Shaping a nanobody against a Streptomyces tetratricopeptide repeat protein

The starting design is a nanobody that lays its three binding loops across the helices of a Streptomyces tetratricopeptide repeat protein. Structures and binding outcomes alike are computed here, and none has been measured.

Target: MPLAERALRIDEAAYGPDDPYVSFDLVALATVHADLGDYATAVPLIARALRIREAHYPPDHLYIGYALLFKAQALHALNDPSAGEPARRGADILHRQLGRTHPKTEDAFALADRLRG

Starting nanobody: QVQLQQSGGGLVQAGGSLRLSCAASGRFLIDFAVGWFRQAPGKEREFVGGITPIGGRTTYADSVRGRFTISRDDAKATVYLQMNSLKPEDTAVYYCATSYSARRVSRESDYFIWGQGTQVTVSS

Predicted starting complex, target first:
């Protein structure tokens, strides 16, 4: 935990708070929180990473798709009904980038179907 | 919990090639720098090479530069270590790991999730 927070602080200072590298540090920190069951802290970190990636990558980039699926999983763990929208968007991105039969695409649609409602 | 699963490895003659794989559950590896480390018997674990998430930039220890290649397949959530022109001194247990830092790959203390290790033995 402290090492992940320090890595984020260092990269924010070196590159600025909106640099693409910062978005990867944010997901790393969110992952540590999620592994500890702290999804309430993970969600805003993922959301910030998404804002950075949407500013720097095409809207159908896999980095955006995977971050959306992570956000959906974290929201679902919090019983937040807004999880369905990012799950569907993430699955659509993986479908376009990896194809319908790719295992990651199938997993994403299964998640999106489960979170419909 | 995220886990790293390593595969590949084994016994090979000097001059031969092996490919090691490091796969994560879920989306994990696409967002992290991944490093390869090795530990020979009686020696400290040492950095072999690493790859960043942005641009897929690679860095290698001098002892393996030009012989080893790291690549990533984001679709499979897998990172590979291709080892060519193997020498007996490459004999070691090889570990993959993920780093807290998206840009620094060579500093072992930045790594927080480690694979189980894969034995590589190079006979003369």
């Amino acid at each position: 935990m402290p090492l992940a927070e320090r890595a984020l602080r260092i990269d924010e200072a070196a590159y600025g708070p909106d640099d693409p590298y910062v978005s990867f540090d944010l997901v790393a920190l969110a992952t540590v929180h999620a592994d500890l069951g702290d999804y309430a802290t993970a969600v805003p970190l993922i959301a910030r990473a998404l804002r950075i990636r949407e500013a720097h990558y095409p809207p159908d980039h896999l980095y955006i798709g995977y971050a959306l699926l992570f956000k959906a999983q974290a929201l679902h763990a919090l019983n937040d009904p807004s999880a369905g929208e990012p799950a569907r968007r993430g699955a659509d991105i993986l479908h376009r980038q990896l194809g319908r039969t790719h295992p990651k695409t199938e997993d994403a649609f299964a998640l999106a179907d489960r979170l419909r409602g | 919990q995220v886990q790293l699963q390593q595969s590949g490895g084994g016994l090979v003659q000097a001059g031969g090639s092996l490919r090691l794989s490091c796969a994560a559950s879920g989306r994990f590896l696409i967002d992290f720098a991944v490093g390869w480390f090795r530990q020979a018997p009686g020696k400290e674990r040492e950095f072999v090479g690493g790859i960043t998430p942005i641009g897929g930039r690679t860095t290698y220890a001098d002892s393996v530069r030009g012989r080893f290649t790291i690549s990533r397949d984001d679709a499979k959530a897998t990172v590979y270590l291709q080892m060519n022109s193997l020498k007996p001194e490459d004999t070691a247990v090889y570990y993959c790991a993920t780093s807290y830092s998206a840009r620094r790959v060579s500093r072992e203390s930045d790594y927080f999730i480690w694979g189980q290790g894969t034995q590589v033995t190079v006979s003369s």

Numbering is sequential along each chain, with no antibody scheme. In CDR1, Ile30 rests on target Leu62, Tyr63 and Tyr66. CDR2 covers target Pro20, Tyr21 and Phe24, while CDR3 stretches from target Leu3 to Tyr21. Every replacement is made in the binder, on the best design so far, called the incumbent.

Round 1. Asp31→Tyr replaces a CDR1 residue that touches target Val27 and forms a salt bridge with target Arg53. Predicted binding is greatly weakened relative to the incumbent, and no reliable pose emerges. A bulky, neutral ring cannot supply the charge pairing, which may explain the loss.

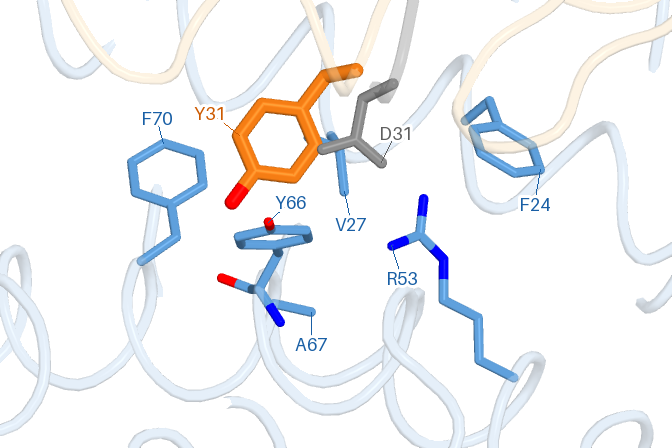
Asp31→Tyr near target Val27 and Arg53, with the old side chain gray, the new one orange and target residues blue. In every panel, a dashed line is a polar contact in that particular model; a bond that most other predictions lack is treated as absent in the text.

Round 2. Ala102→Gly alters a CDR3 residue that lies against target Tyr21 and Phe24 and hydrogen-bonds through its backbone to target Asp25. The variant is predicted to bind much more strongly and becomes the incumbent. Glycine keeps only the hydrogen bond, but binder Thr52 now meets target Tyr21 and binder Phe112 meets target Ala28. Losing the methyl group may let the loop settle better, even though binder Arg107 approaches the like-charged target Arg6.

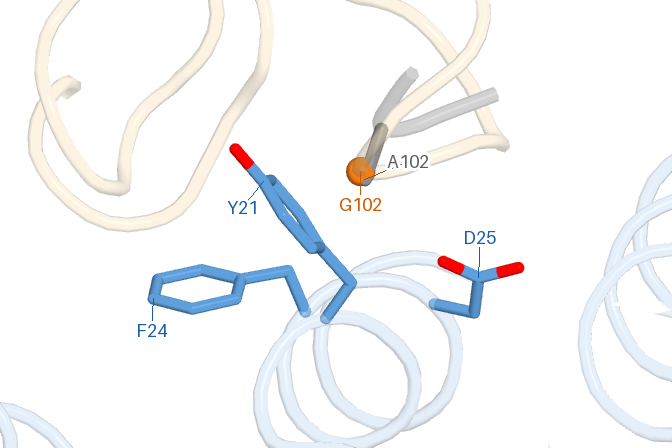
Ala102→Gly beside target Tyr21, Phe24 and Asp25.

Round 3. Tyr100→Phe and Gly102→Ala change CDR3 at its contact with target Leu3, Ala4 and Val32 and at its bond to target Asp25. The modelled interaction is greatly weakened. Those contacts survive, but binder Ser101 and Arg104 lose their bonds to target Asp11, which pairs with binder Arg103 instead. The restored methyl is a plausible cause, given round 2, although the lost hydroxyl could also contribute.

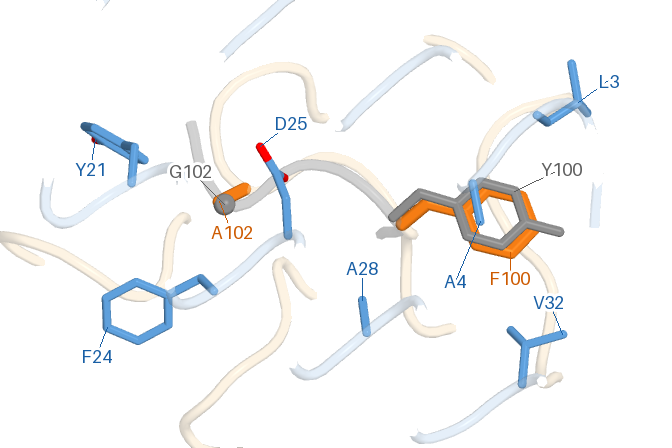
Tyr100→Phe and Gly102→Ala with target Leu3, Ala4, Tyr21, Asp25 and Val32.

Round 4. Ile30→Met changes the CDR1 residue on target Leu62, Tyr63 and Tyr66, while Arg103→Leu changes a CDR3 residue that touches target Tyr15 and Tyr21 and pairs with target Asp19. The binder ends up with far worse predicted binding and no dependable pose. Either the lost charge or the more flexible methionine could be responsible.

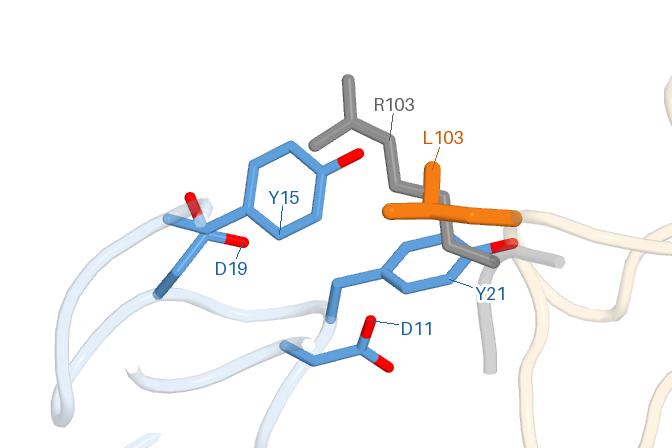
Arg103→Leu near target Tyr15, Asp19 and Tyr21.

Round 5. Ser101→Ile and Phe112→Trp replace CDR3 residues that respectively hydrogen-bond to target Asp11 and contact target Ala28 and Val32. This variant is expected to bind far less tightly than the incumbent, and its placement is uncertain. Isoleucine has no hydroxyl to offer the aspartate, and tryptophan needs more room, so both are suspects.

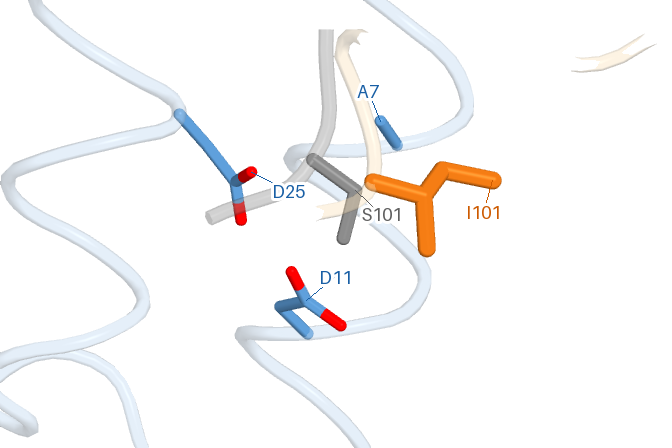
Ser101→Ile near target Ala7, Asp11 and Asp25.

Round 6. Tyr100→Leu and Asp110→Glu alter two CDR3 residues, the first on target Leu3, Ala4 and Val32, the second without a steady contact. The predicted effect is stronger binding, and both are carried forward. Leu100 keeps target Leu3 and Ala4 but leaves Val32, Glu110 grazes target Ala7, and binder Phe112 gains target Thr31. A smaller hydrophobic group may suit this nonpolar patch, though neither replacement can be credited alone.

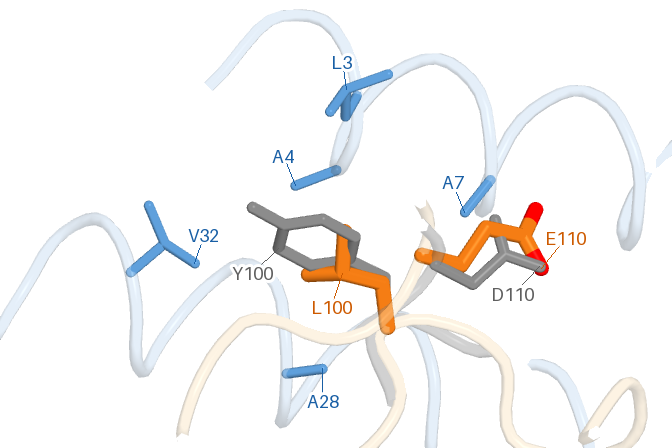
Tyr100→Leu and Asp110→Glu with target Leu3, Ala4, Ala7 and Val32.

Round 7. Ile113→Leu changes a CDR3 residue that only brushes target Thr31. Computed binding is weakened relative to the incumbent. Leucine makes faint contact with target Thr31 and Asp35, which does little to explain the result.

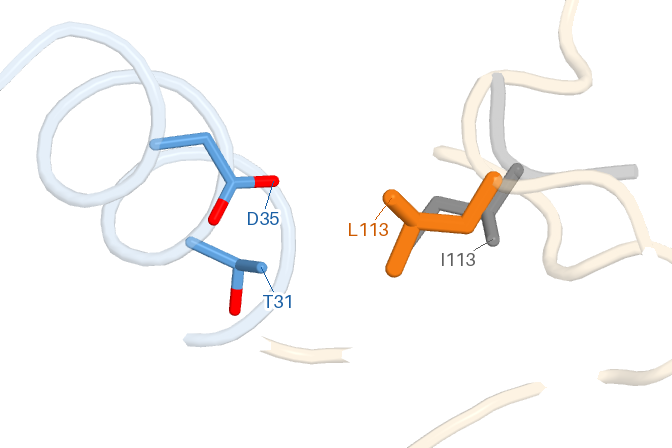
Ile113→Leu beside target Thr31 and Asp35.

Round 8. Ile54→Phe replaces a CDR2 residue that sits on target Pro20, Tyr21 and Phe24, with a backbone hydrogen bond to Tyr21. The variant is predicted to bind less strongly. Phenylalanine trades target Pro20 for Tyr57 and keeps the rest, suggesting that a compact, branched side chain fits here better than a flat ring.

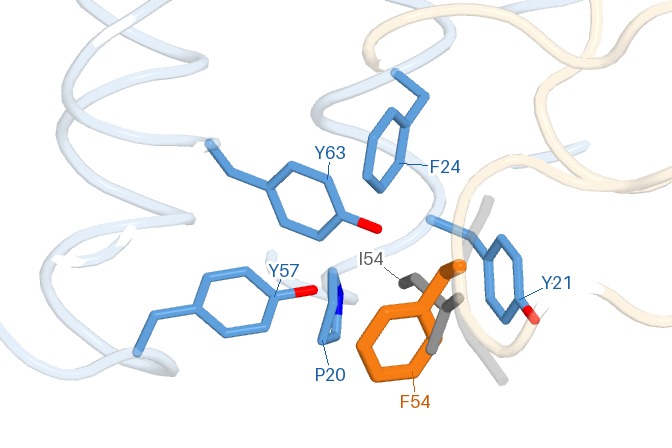
Ile54→Phe among target Pro20, Tyr21, Phe24 and Tyr57.

Round 9. Pro53→Asn alters the neighbouring CDR2 residue, which leans on target Phe24 and hydrogen-bonds through its backbone to target Tyr63. The modelled interaction is much weaker, with no trustworthy pose. Proline probably both holds the loop in shape and gives the aromatic ring a nonpolar partner.

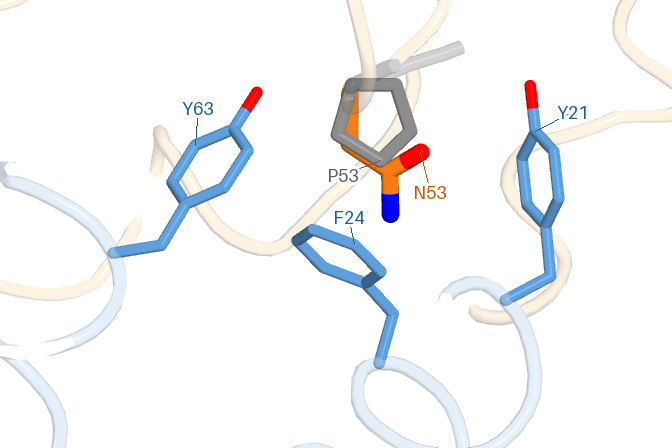
Pro53→Asn near target Phe24 and Tyr63.

Round 10. Arg103→Tyr and Arg104→Tyr replace CDR3 arginines that respectively lie on target Tyr15 and Tyr21 and form a salt bridge with target Asp11. The binder is expected to bind far worse and finds no convincing pose. Removing two positive charges near an acidic surface is a likely reason, but their shares cannot be separated.

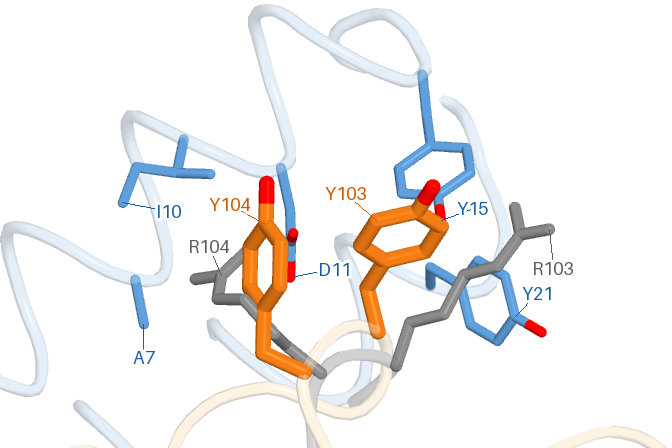
Arg103→Tyr and Arg104→Tyr near target Asp11, Tyr15 and Tyr21.

Round 11. Phe28→Trp changes a CDR1 residue now resting on target Tyr66 and Lys104, and Arg104→Val changes the CDR3 partner of target Asp11. The variant is predicted to bind far less tightly, without a reliable placement. The lost salt bridge, the larger ring or both may account for this.

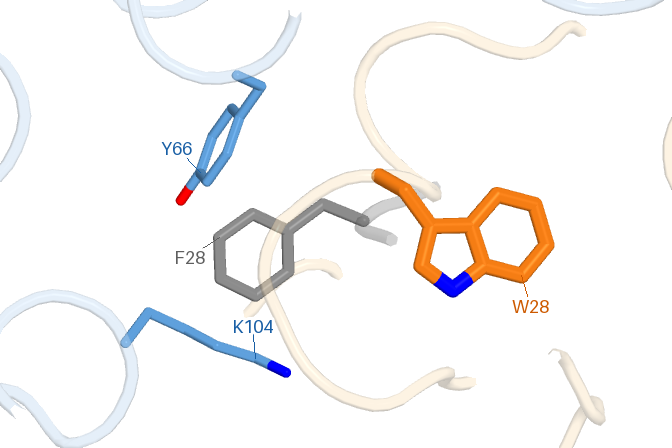
Phe28→Trp near target Tyr66 and Lys104, with the variant laid onto the earlier design's pose.

Round 12. Phe28→Ile and Asp31→Ile alter CDR1 where it meets target Tyr66 and Lys104 and where it pairs with target Arg53. The computed effect is much weaker binding, and the pose is uncertain. As in round 1, the aspartate's charge is gone, so this result says little about isoleucine at binder position 28.

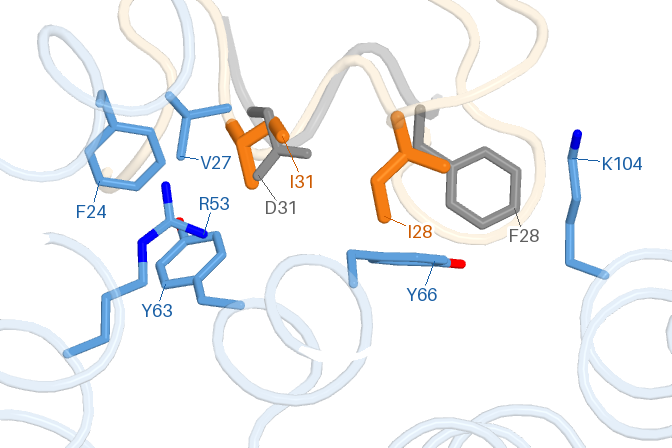
Phe28→Ile and Asp31→Ile near target Val27, Arg53, Tyr66 and Lys104, overlaid on the earlier design's pose.

Round 13. Asp31→Trp and Pro53→Arg replace the CDR1 partner of target Arg53 and the CDR2 contact with target Phe24 and Tyr63. Predicted binding is greatly weakened, and no dependable pose appears. Each position has already resisted a single replacement, so both changes plausibly contribute.

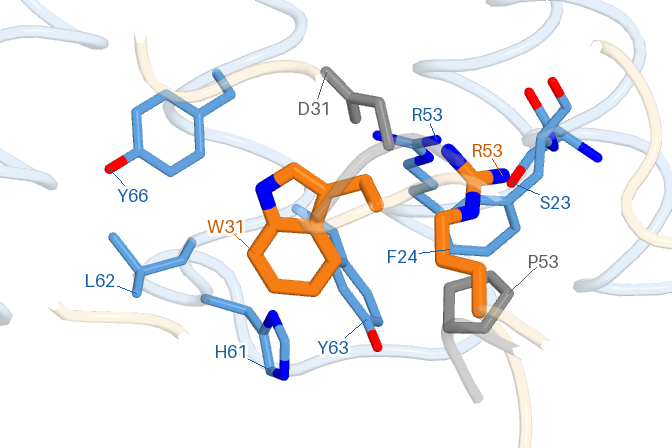
Asp31→Trp and Pro53→Arg near target Phe24, Arg53 and Tyr63, overlaid on the earlier design's pose.

Round 14. Phe112→Trp, this time alone, enlarges the CDR3 ring on target Ala28, Thr31 and Val32. The variant is predicted to bind much less strongly. Tryptophan loses target Ala28, while binder Arg103 gains a hydrogen bond to target Tyr15. The larger ring seems to sit poorly on the helix, which may also help explain round 5.

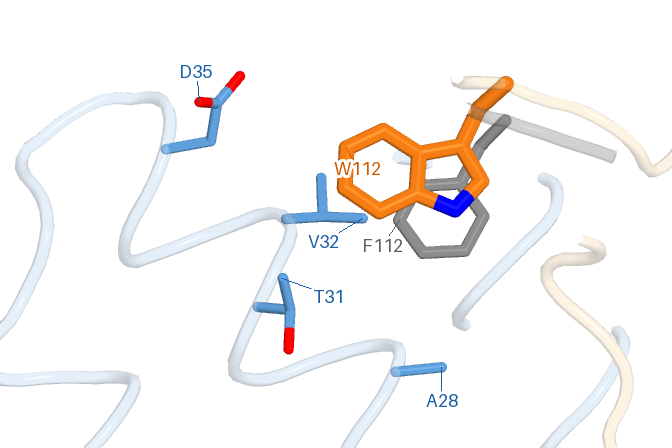
Phe112→Trp against target Ala28, Thr31 and Val32.

Round 15. Phe28→Thr shrinks the CDR1 residue on target Tyr66 and Lys104. The modelled interaction is strengthened, and the replacement is kept. Threonine retains only the Tyr66 contact. A small polar group may be easier to accommodate here, but the contacts alone do not explain the gain.

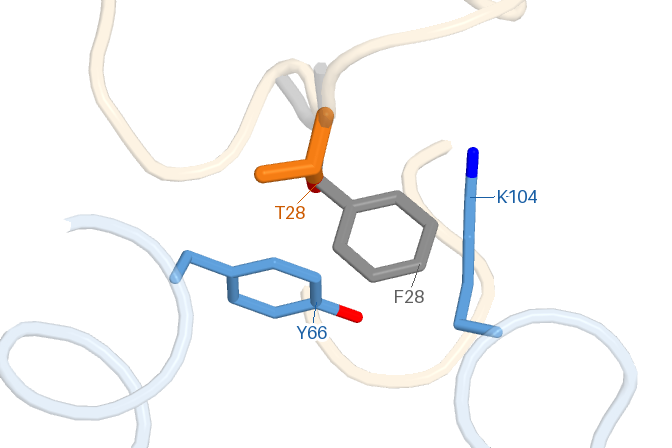
Phe28→Thr beside target Tyr66 and Lys104.

The best design overall carries Phe28→Thr, Tyr100→Leu, Ala102→Gly and Asp110→Glu. It has a confidently modelled interface and is predicted to bind far better than the start.

Final nanobody: QVQLQQSGGGLVQAGGSLRLSCAASGRTLIDFAVGWFRQAPGKEREFVGGITPIGGRTTYADSVRGRFTISRDDAKATVYLQMNSLKPEDTAVYYCATSLSGRRVSRESEYFIWGQGTQVTVSS

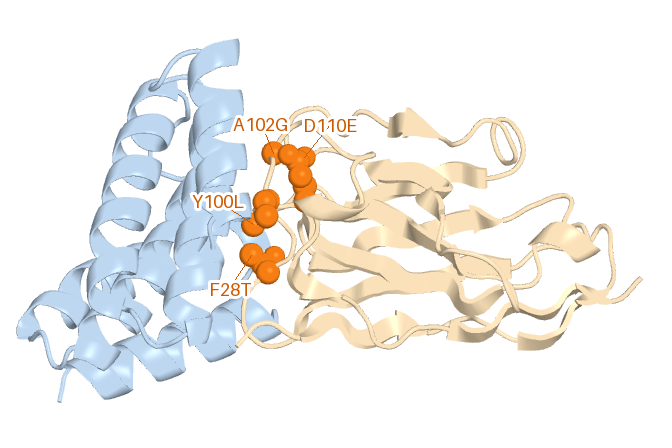
The final complex, with the target pale blue, the binder pale orange and side chains that differ from the start as orange spheres.

For this target, the predictions favor matched charges and closely fitting side chains. Binder Asp31 supplies a negative charge for target Arg53, while binder Ser101 and Arg104 offer a hydroxyl and a positive charge to target Asp11. Binder Ile30, Pro53, Ile54 and Arg103 cover the target's aromatic residues, and Phe112 fits the helix around target Ala28. The evidence for binder positions 30, 101, 103 and 104 comes only from paired replacements.

The predictions also favor glycine at binder position 102, threonine at 28, isoleucine at 113, and Leu100 together with Glu110. They argue against removing the salt bridges, giving up the CDR2 proline, or adding bulk at binder positions 54, 102 and 112.